The site is built around a phenylalanine on the target, exposed on a greasy helix and within reach of all three helices of the binder. The target is a polyketide cyclase from Bacteroidota (the sequence may be one domain of it), and the binder is a minibinder of 75 residues.

Target sequence: MTSSKKTRNQKRNPEITIAVTINSQIENAFNYIAPINLMHIFRGNAMIPAIIDTSVKQGWNQAGLQRTVYFGDGSTSRETLLTVDSPTSFSYKNEHFTSKILSSLLKRLEGEWLFIDLENGSTKIEWTYRTIPTNFFARLFVKLVLIKAVHAMLRDAMEIIRHDLETGELEAGTTW

Starting binder: SERRREIRREFRRLLRQINDAIQKGRSVSALRAALRRFLDDNRDDLSEDERDIARGLLDFLAEYEARRRRRRRRQ

Modelled complex:
């Protein structure tokens, strides 16, 4: 075992994991979620602006792709799709925030979706959102002020997704 | 140093108060003023990056308050 275990001498970056079970087949859940229009699920709240557009409208389906995310406050970020392993997982990062507050707080955000087939017509989904703060003050700000608003935003996004998949009222998204 | 540890404790306390106000839907105007005083009082013992975070939080709180006031007017 190497002496470089991360948890031993390292302050943890703030992160959130949301876990839900959705009454939908794993392939259907994956194929709906991975290419979903971010504007449909990230509608903002009192603390975090909505996503209002992205620069890639179709073909968001391959590791290495990049897009610009446009927020309701006029700021942007660059999103990179990091891994795609259909139908079990995908991951991404957001960086290069043009918002003064976000660029001062975050080197990047990382996201990971895991899909587990429960083999009964349902899928367990684990969505992890990791923040990589720029310094100790930024970490405290994220941990003590922002993280709960981020959690609420992710929960709201997941509820929209669950409703869509379980009712079959699917939003036309980016093509996979 | 002890001064830097005190500065960090004070900043943490302000952040907890800010979070509590936000969770309860309360105004953050007084806490924003307290944060401005914190920045002014500790300017020489804060790094440029730390001052940037404090200024960013001031802006964040102003935007939060504006959004809060807009929501209250719609009812």
């Amino acid at each position: 075992m190497t002496s470089s275990k991360k948890t031993r001498n390292q302050k943890r970056n703030p992160e959130i994991t949301i876990a839900v079970t959705i009454n939908s087949q794993i392939e259907n859940a994956f194929n709906y979620i991975a290419p979903i229009n971010l504007m449909h699920i990230f509608r903002g709240n009192a603390m975090i602006p909505a996503i209002i557009d992205t620069s890639v409208k179709q073909g968001w389906n391959q590791a290495g792709l990049q897009r610009t995310v446009y927020f309701g406050d006029g700021s942007t970020s660059r999103e990179t799709l990091l891994t795609v392993d259909s139908p079990t997982s995908f991951s991404y990062k957001n960086e290069h925030f043009t918002s003064k507050i976000l660029s001062s707080l975050l080197k990047r955000l990382e996201g990971e979706w895991l899909f587990i087939d429960l083999e009964n017509g349902s899928t367990k989904i684990e969505w992890t959102y990791r923040t990589i703060p720029t310094n100790f003050f930024a970490r405290l700000f994220v941990k003590l002020v922002l993280i709960k608003a981020v959690h609420a935003m992710l929960r709201d996004a997941m509820e929209i997704i669950r409703h869509d998949l379980e009712t079959g009222e699917l939003e036309a998204g980016t093509t996979w | 140093s002890e001064r830097r540890r005190e500065i960090r404790r004070e900043f943490r306390r302000l952040l907890r108060q800010i979070n509590d106000a936000i969770q309860k839907g309360r105004s953050v105007s007084a806490l924003r003023a307290a944060l401005r005083r914190f920045l002014d009082d500790n300017r020489d013992d804060l790094s440029e990056d730390e001052r940037d975070i404090a200024r960013g939080l001031l802006d964040f709180l102003a935007e939060y308050e504006a959004r809060r006031r807009r929501r209250r007017r719609r009812q």

That phenylalanine is F137. Around it on the target lie F136, A138, L140, F141, L144, V145 and L146, with I101, S104 and L105 on a neighboring helix. A46, M47, T134 and N135 sit in loops at the edge, and K148 adds a positive charge. In the starting design, binder helix 1 laid F11 and L15 along the target helix, F38 of helix 2 and L46 of the following loop touched F137, and helix 3 brought in E50, I53, L57 and F60. The side chain of binder R67 hydrogen-bonded to the backbone of target A46. Everything here, the structures as well as the effects on binding, was computed; none of it was measured at the bench.

The first step combined two replacements, F38->V and R71->F. The pair ranked far worse than the baseline in the predictions, so neither was kept. F38, on helix 2, had rested against target F137, while R71, near the end of helix 3, had only grazed A46. The modelled complex became too uncertain to read new contacts from. Valine offers F137 less greasy surface than phenylalanine, which may have contributed, but the two effects can't be separated.

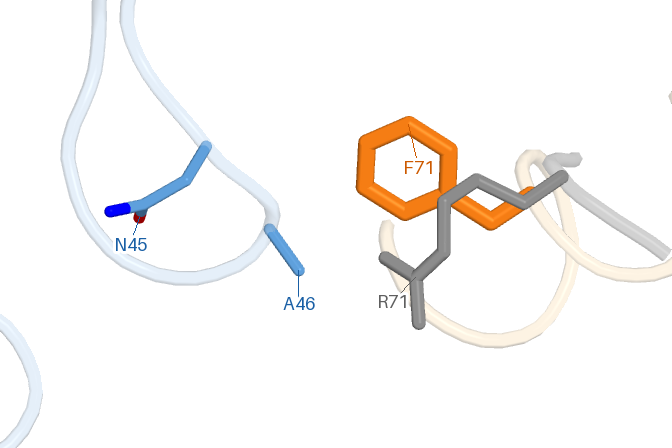
Close-up of R71->F, with the old side chain gray, the new one orange, and target residues N45 and A46 blue. The close-ups each come from a single predicted structure, whose polar contacts are dashed; the text follows the consensus of the predictions, so the two can differ.

The next step was a single replacement, L57->N. It was expected to make a much weaker binder, and the baseline stayed as it was. L57 sits on helix 3, where its side chain lay against the target's F141. No reliable placement was predicted for the variant, so there were no new contacts to compare. The likely problem was polarity: asparagine's amide is a poor partner for an aromatic ring in a greasy patch.

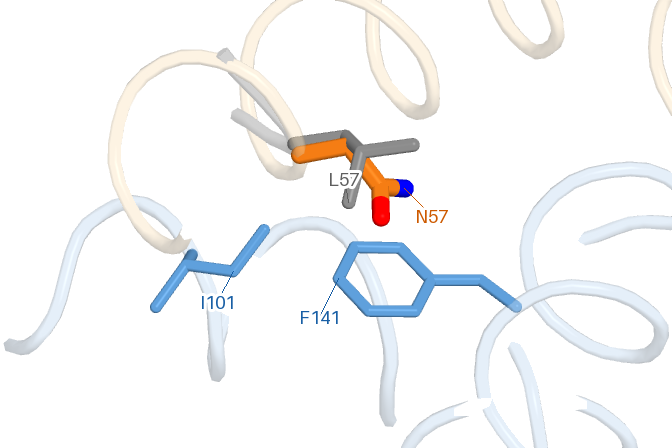
Close-up of L57->N, laid onto the earlier design's pose, with target residues I101 and F141.

I53->L was then tried alone. This one ranked better in the predictions and became the new baseline. Position 53 is on helix 3, and leucine touched the same target residues as isoleucine had: S104, L105, F137 and A138. The differences were elsewhere. Binder I7 and R8 now reached F137 and N19 reached V145, while F60 lost L146. Leucine is the same size as isoleucine but differently branched, and that change of shape may have let helix 1 settle closer.

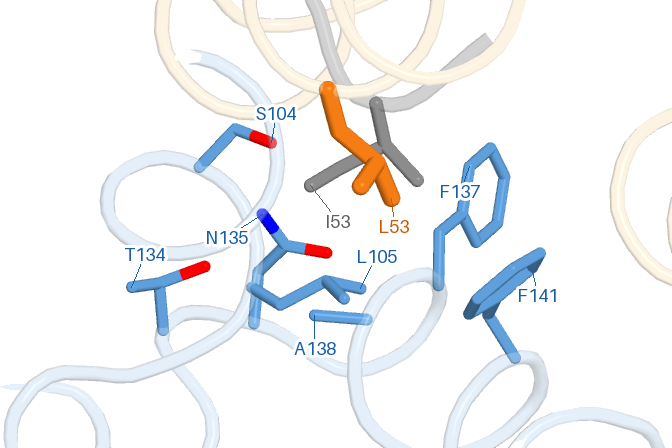
Close-up of I53->L, with target residues S104, L105, T134, N135, F137, A138 and F141.

Three replacements followed together: R16->H, E50->W and F60->W. Together they were expected to reduce affinity greatly, and none was carried forward. H16, on helix 1, sat more firmly against target L144 than the arginine had. On helix 3, W50 still met F137, and W60 still met M47, I101 and F141. The contacts therefore don't explain so large a drop, and nothing in this step shows which replacement was responsible.

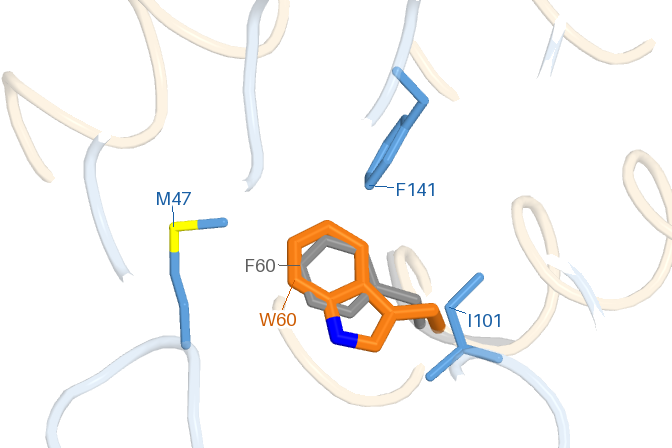
Close-up of F60->W, with target residues M47, I101 and F141.

R55->V and R71->W, both on helix 3, came next. The predicted ranking was worse, and the baseline was retained. V55 gained a contact with target K100, which the arginine had lacked, but W71 lost even the slight touch on A46. Y64 and R67 picked up contacts with M47 and A46, while F11 let go of L140 and L46 let go of F137. Losing greasy contacts at the center for new ones at the edge may have been a poor exchange.

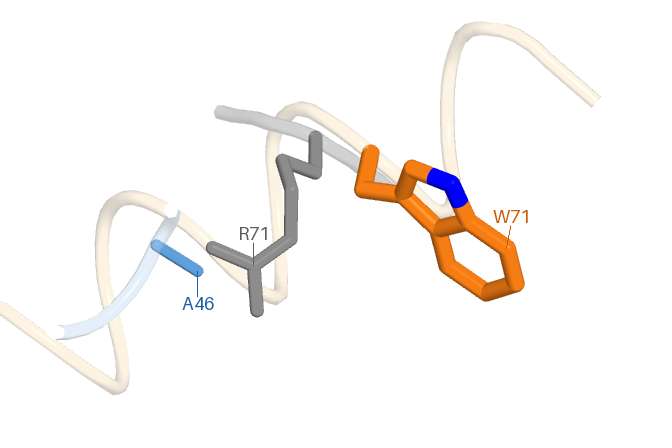
Close-up of R71->W, with target residue A46.

Another step paired E50->W with D52->Y, again on helix 3. The result was predicted to be a far weaker binder, and both replacements were dropped. E50 had rested against F137, whereas W50 held no lasting contact with the target. Y52 did better than the aspartate, which had only skimmed S104: it packed there and hydrogen-bonded to S103. Binder R12, however, lost L140. The new polar contact apparently didn't make up for the packing that was lost, though the two replacements were not tested apart.

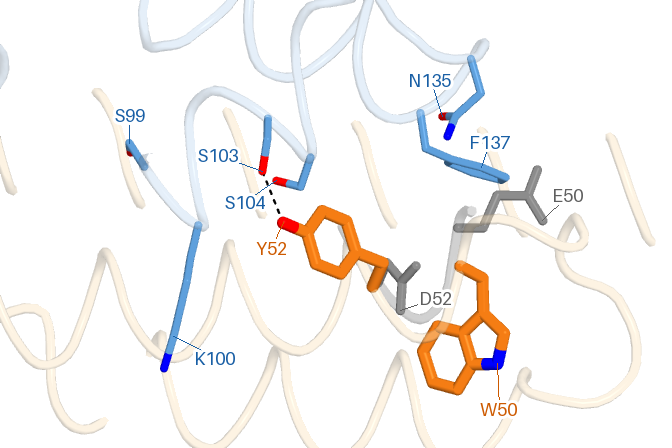
Close-up of E50->W and D52->Y, with target residues S99, K100, S103, S104, N135 and F137.

I7->Y on helix 1 and L46->M in the loop before helix 3 were made together. They ranked far worse by prediction, and the baseline did not change. Both original side chains had lain against target F137. The variant's pose was too uncertain to show what replaced those contacts. Tyrosine is bulkier than isoleucine and carries a polar hydroxyl, which may have suited this greasy spot badly, but the part played by methionine is unknown.

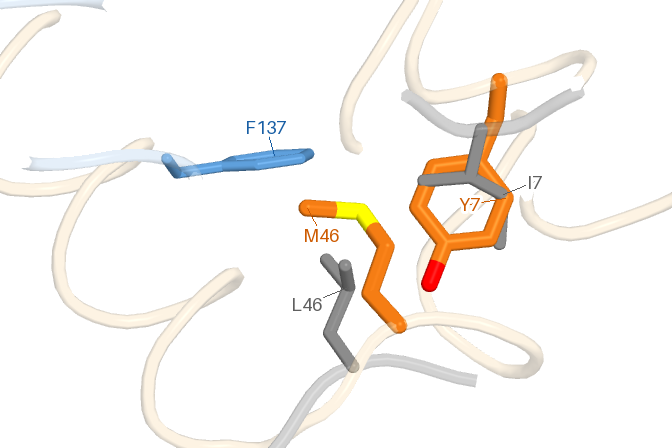
Close-up of I7->Y and L46->M, with target residue F137.

R8->E and I22->L, both on helix 1, were tested next. The computed affinity was about the same, so the baseline was kept. E8 stayed against F136 and F137, just as the arginine had, and L22 stayed against M47. R4 added a contact with F137. The neighbors of position 8 on the target are uncharged phenylalanines, which may be why reversing the charge there mattered so little, unless the two replacements offset each other.

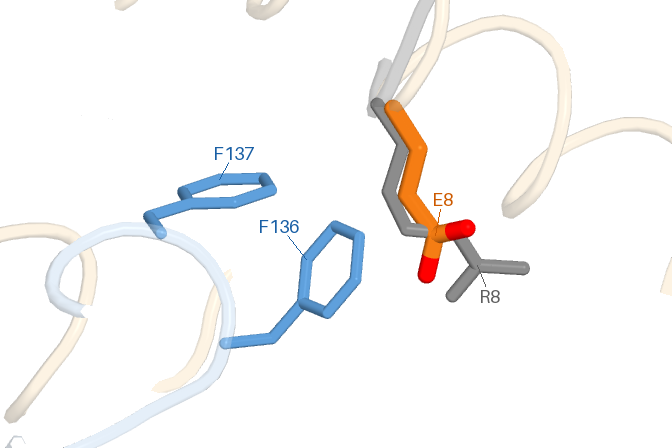
Close-up of R8->E, with target residues F136 and F137.

D49->P and L53->S, near the start of helix 3, went in together. The pair was expected to enhance affinity, and both became part of the baseline. D49 had barely met target N135; P49 packed on it and hydrogen-bonded to it through its own backbone. S53 gave up leucine's packing on S104, L105, F137 and A138, but its side chain hydrogen-bonded to the backbone of S104, and it also formed a hydrogen bond with N135. Matching polar groups at the rim of the site may have outweighed the lost greasy contact. The share due to each replacement was not yet clear.

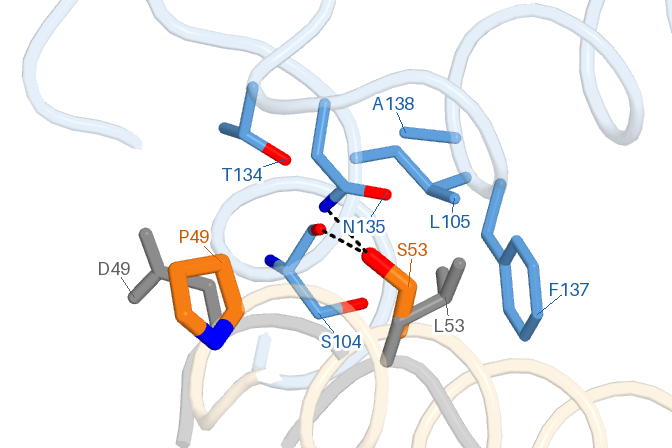
Close-up of D49->P and L53->S, with target residues S104, L105, T134, N135, F137 and A138.

S53->I then tested position 53 alone, with P49 in place. It ranked far worse in the predictions, and S53 stayed. Isoleucine recovered the packing on S104, L105, F137 and A138, but both of the serine's hydrogen bonds disappeared. So did P49's contacts with N135 and D59's contact with I101. In this background a small polar side chain seemed to suit the spot better than a bulky greasy one, probably because it left P49 free to engage N135.

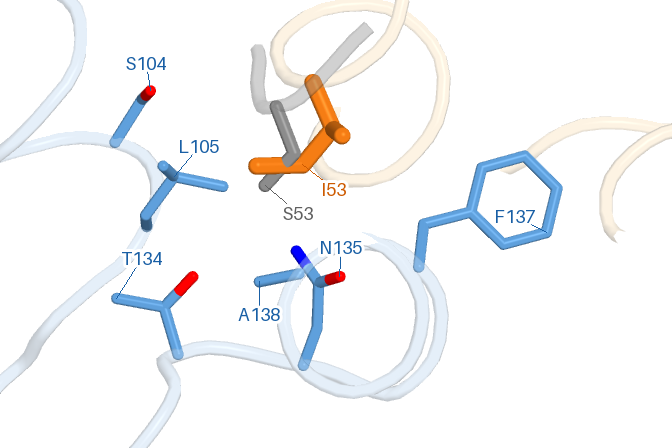
Close-up of S53->I, with target residues S104, L105, T134, N135, F137 and A138.

The following step joined I7->V and N19->S on helix 1 with D59->L on helix 3. Predicted binding was essentially unchanged, and none of the three was adopted. V7 brushed F137 as lightly as I7 had, and L59 met I101 as D59 had. S19 exchanged packing on L144 and V145 for a side-chain hydrogen bond to the backbone of L144. That trade may have been roughly even, though small effects could also have cancelled.

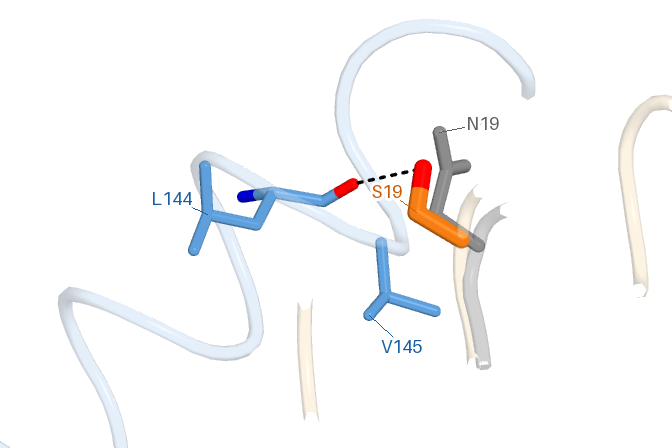
Close-up of N19->S, with target residues L144 and V145.

R8->Y was combined with F60->W. The pair was expected to be a weaker binder than the baseline and was not kept. On helix 1, Y8 held on to F136 and added F137. On helix 3, W60 kept M47, I101 and F141 but lost the V145 and L146 contacts that F60 had made. The larger tryptophan may have fitted this pocket less well, although the contribution of Y8 can't be ruled out.

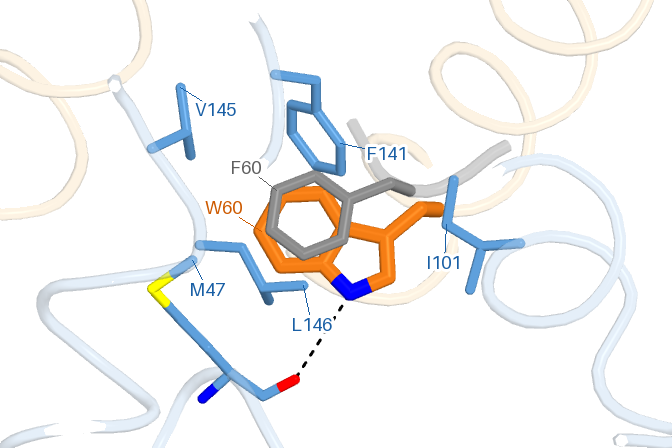
Close-up of F60->W, with target residues M47, I101, F141, V145 and L146.

I18->L was a single replacement on helix 1. It ranked worse by prediction, and I18 was retained. Both side chains only just reached target V145, so the direct contact doesn't account for the result. The visible losses were on helix 3, where D59 no longer met I101 and F60 no longer met L146. Perhaps the differently shaped side chain shifted the helices slightly against each other.

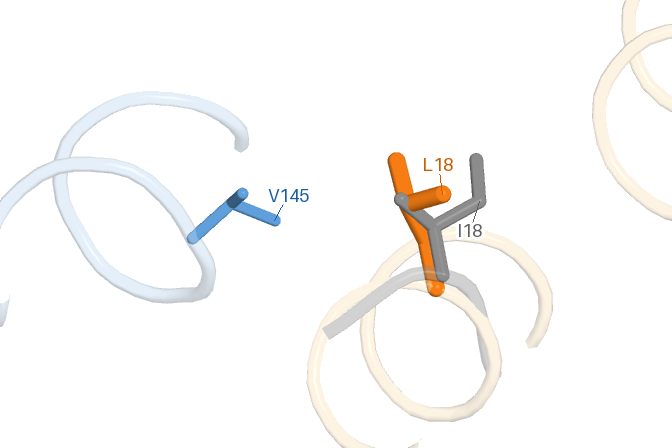
Close-up of I18->L, with target residue V145.

F11->W, L46->I and G56->A were introduced together. The combination ranked better in the predictions, and all three joined the baseline. W11, on helix 1, kept the phenylalanine's contacts with F137 and L140 and added a side-chain hydrogen bond to the backbone of F137. I46, in the loop, stayed against F137, and A56, on helix 3, packed on I101, which G56 had barely met. S53 gained F137 but lost its bond to S104, and F60 lost I101. A large aromatic ring that can also hydrogen-bond looks well suited to position 11, but the gain belongs to the set of three.

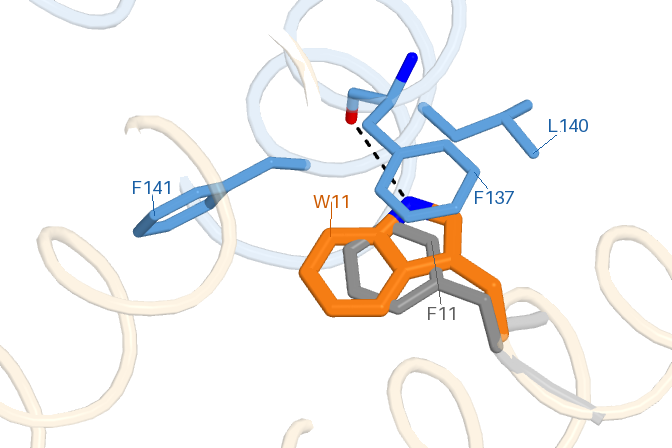
Close-up of F11->W, with target residues F137, L140 and F141.

E50->I and F60->L, on helix 3, were tried as a pair. They were expected to reduce affinity by a wide margin, and the baseline stood. E50 had touched N135 and F137, and F60 had touched M47, F141, V145 and L146. The variant had no dependable predicted pose, so the fate of those contacts is unknown. Leucine lacks the aromatic ring that phenylalanine set among these greasy residues, which may be part of the answer, but the loss of the glutamate may matter as much.

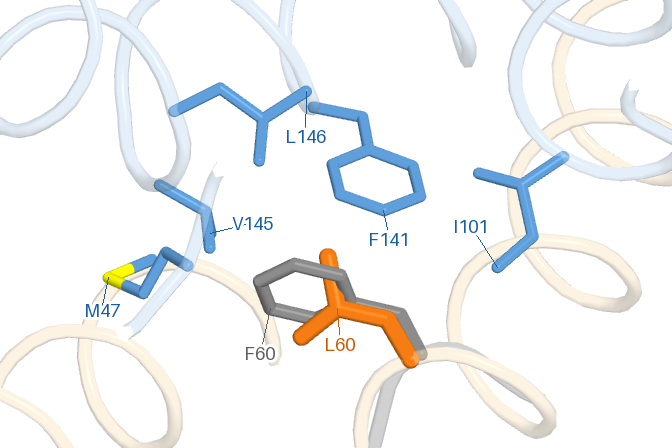
Close-up of F60->L, laid onto the earlier design's pose, with target residues M47, I101, F141, V145 and L146.

R51->Q and D52->N removed one positive and one negative charge from helix 3. Predicted affinity hardly moved, and neither replacement was carried forward. Residue 51 had no lasting contact with the target before or after, and residue 52 only skimmed S104 in both versions. With so little contact at either position, a small effect is unsurprising.

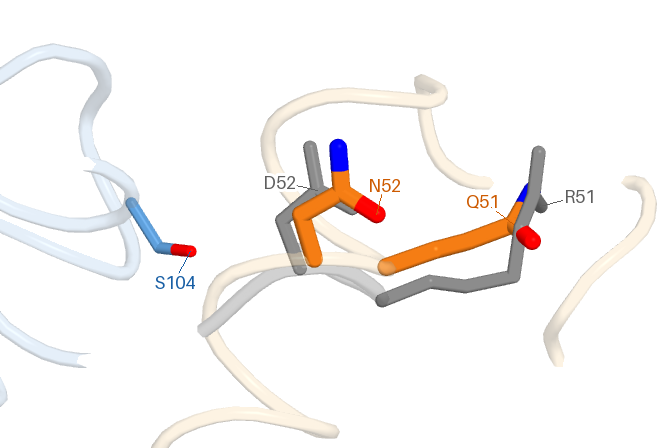
Close-up of R51->Q and D52->N, with target residue S104.

The best design overall was therefore the baseline set by the F11->W, L46->I and G56->A step. It differed from the start by F11->W, L46->I, D49->P, I53->S and G56->A, and was predicted to be a far stronger binder than the starting design. Whether it binds in reality is unknown.

Final binder: SERRREIRREWRRLLRQINDAIQKGRSVSALRAALRRFLDDNRDDISEPERDSARALLDFLAEYEARRRRRRRRQ

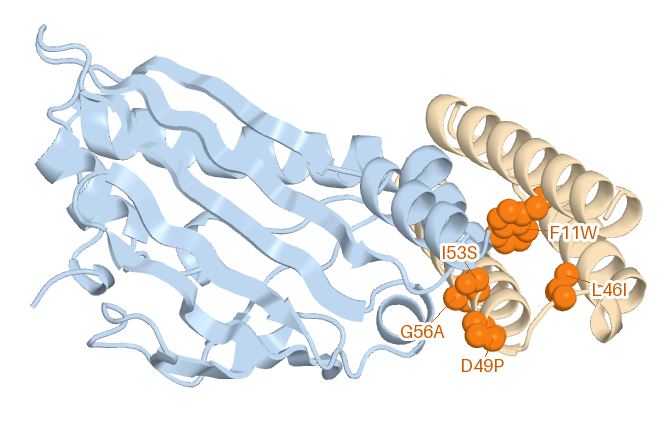
The whole final complex, with the target pale blue, the binder pale orange, and the side chains that differ from the start shown as orange spheres.

What the predictions favored was a greasy binder core with a few well-placed polar contacts at its edge. Along helix 1, position 11 did well with a large aromatic against F137 and L140, tryptophan being the one in the best design. L15 covered L140, F141, L144 and V145 throughout and was never varied. I18 was better left alone, since even leucine ranked worse. Position 8 seemed tolerant of charge.

On helix 3, L57 called for a greasy side chain against F141, as asparagine alone ranked far worse. F60 is best kept as phenylalanine, with some doubt: tryptophan and leucine both fell behind, but always alongside other replacements. The same caution applies to E50, where tryptophan and isoleucine appeared only in sets that ranked far worse.

Position 53 depended on its surroundings. Leucine beat isoleucine in the original background, but with P49 present, serine was far ahead of isoleucine. The pairing of P49 and S53 near N135 is worth preserving as a unit, because P49 was never tested alone. Things to avoid are polar side chains facing F141, bulky greasy ones at position 53 beside P49, and any assumption that more packing means a better predicted binder.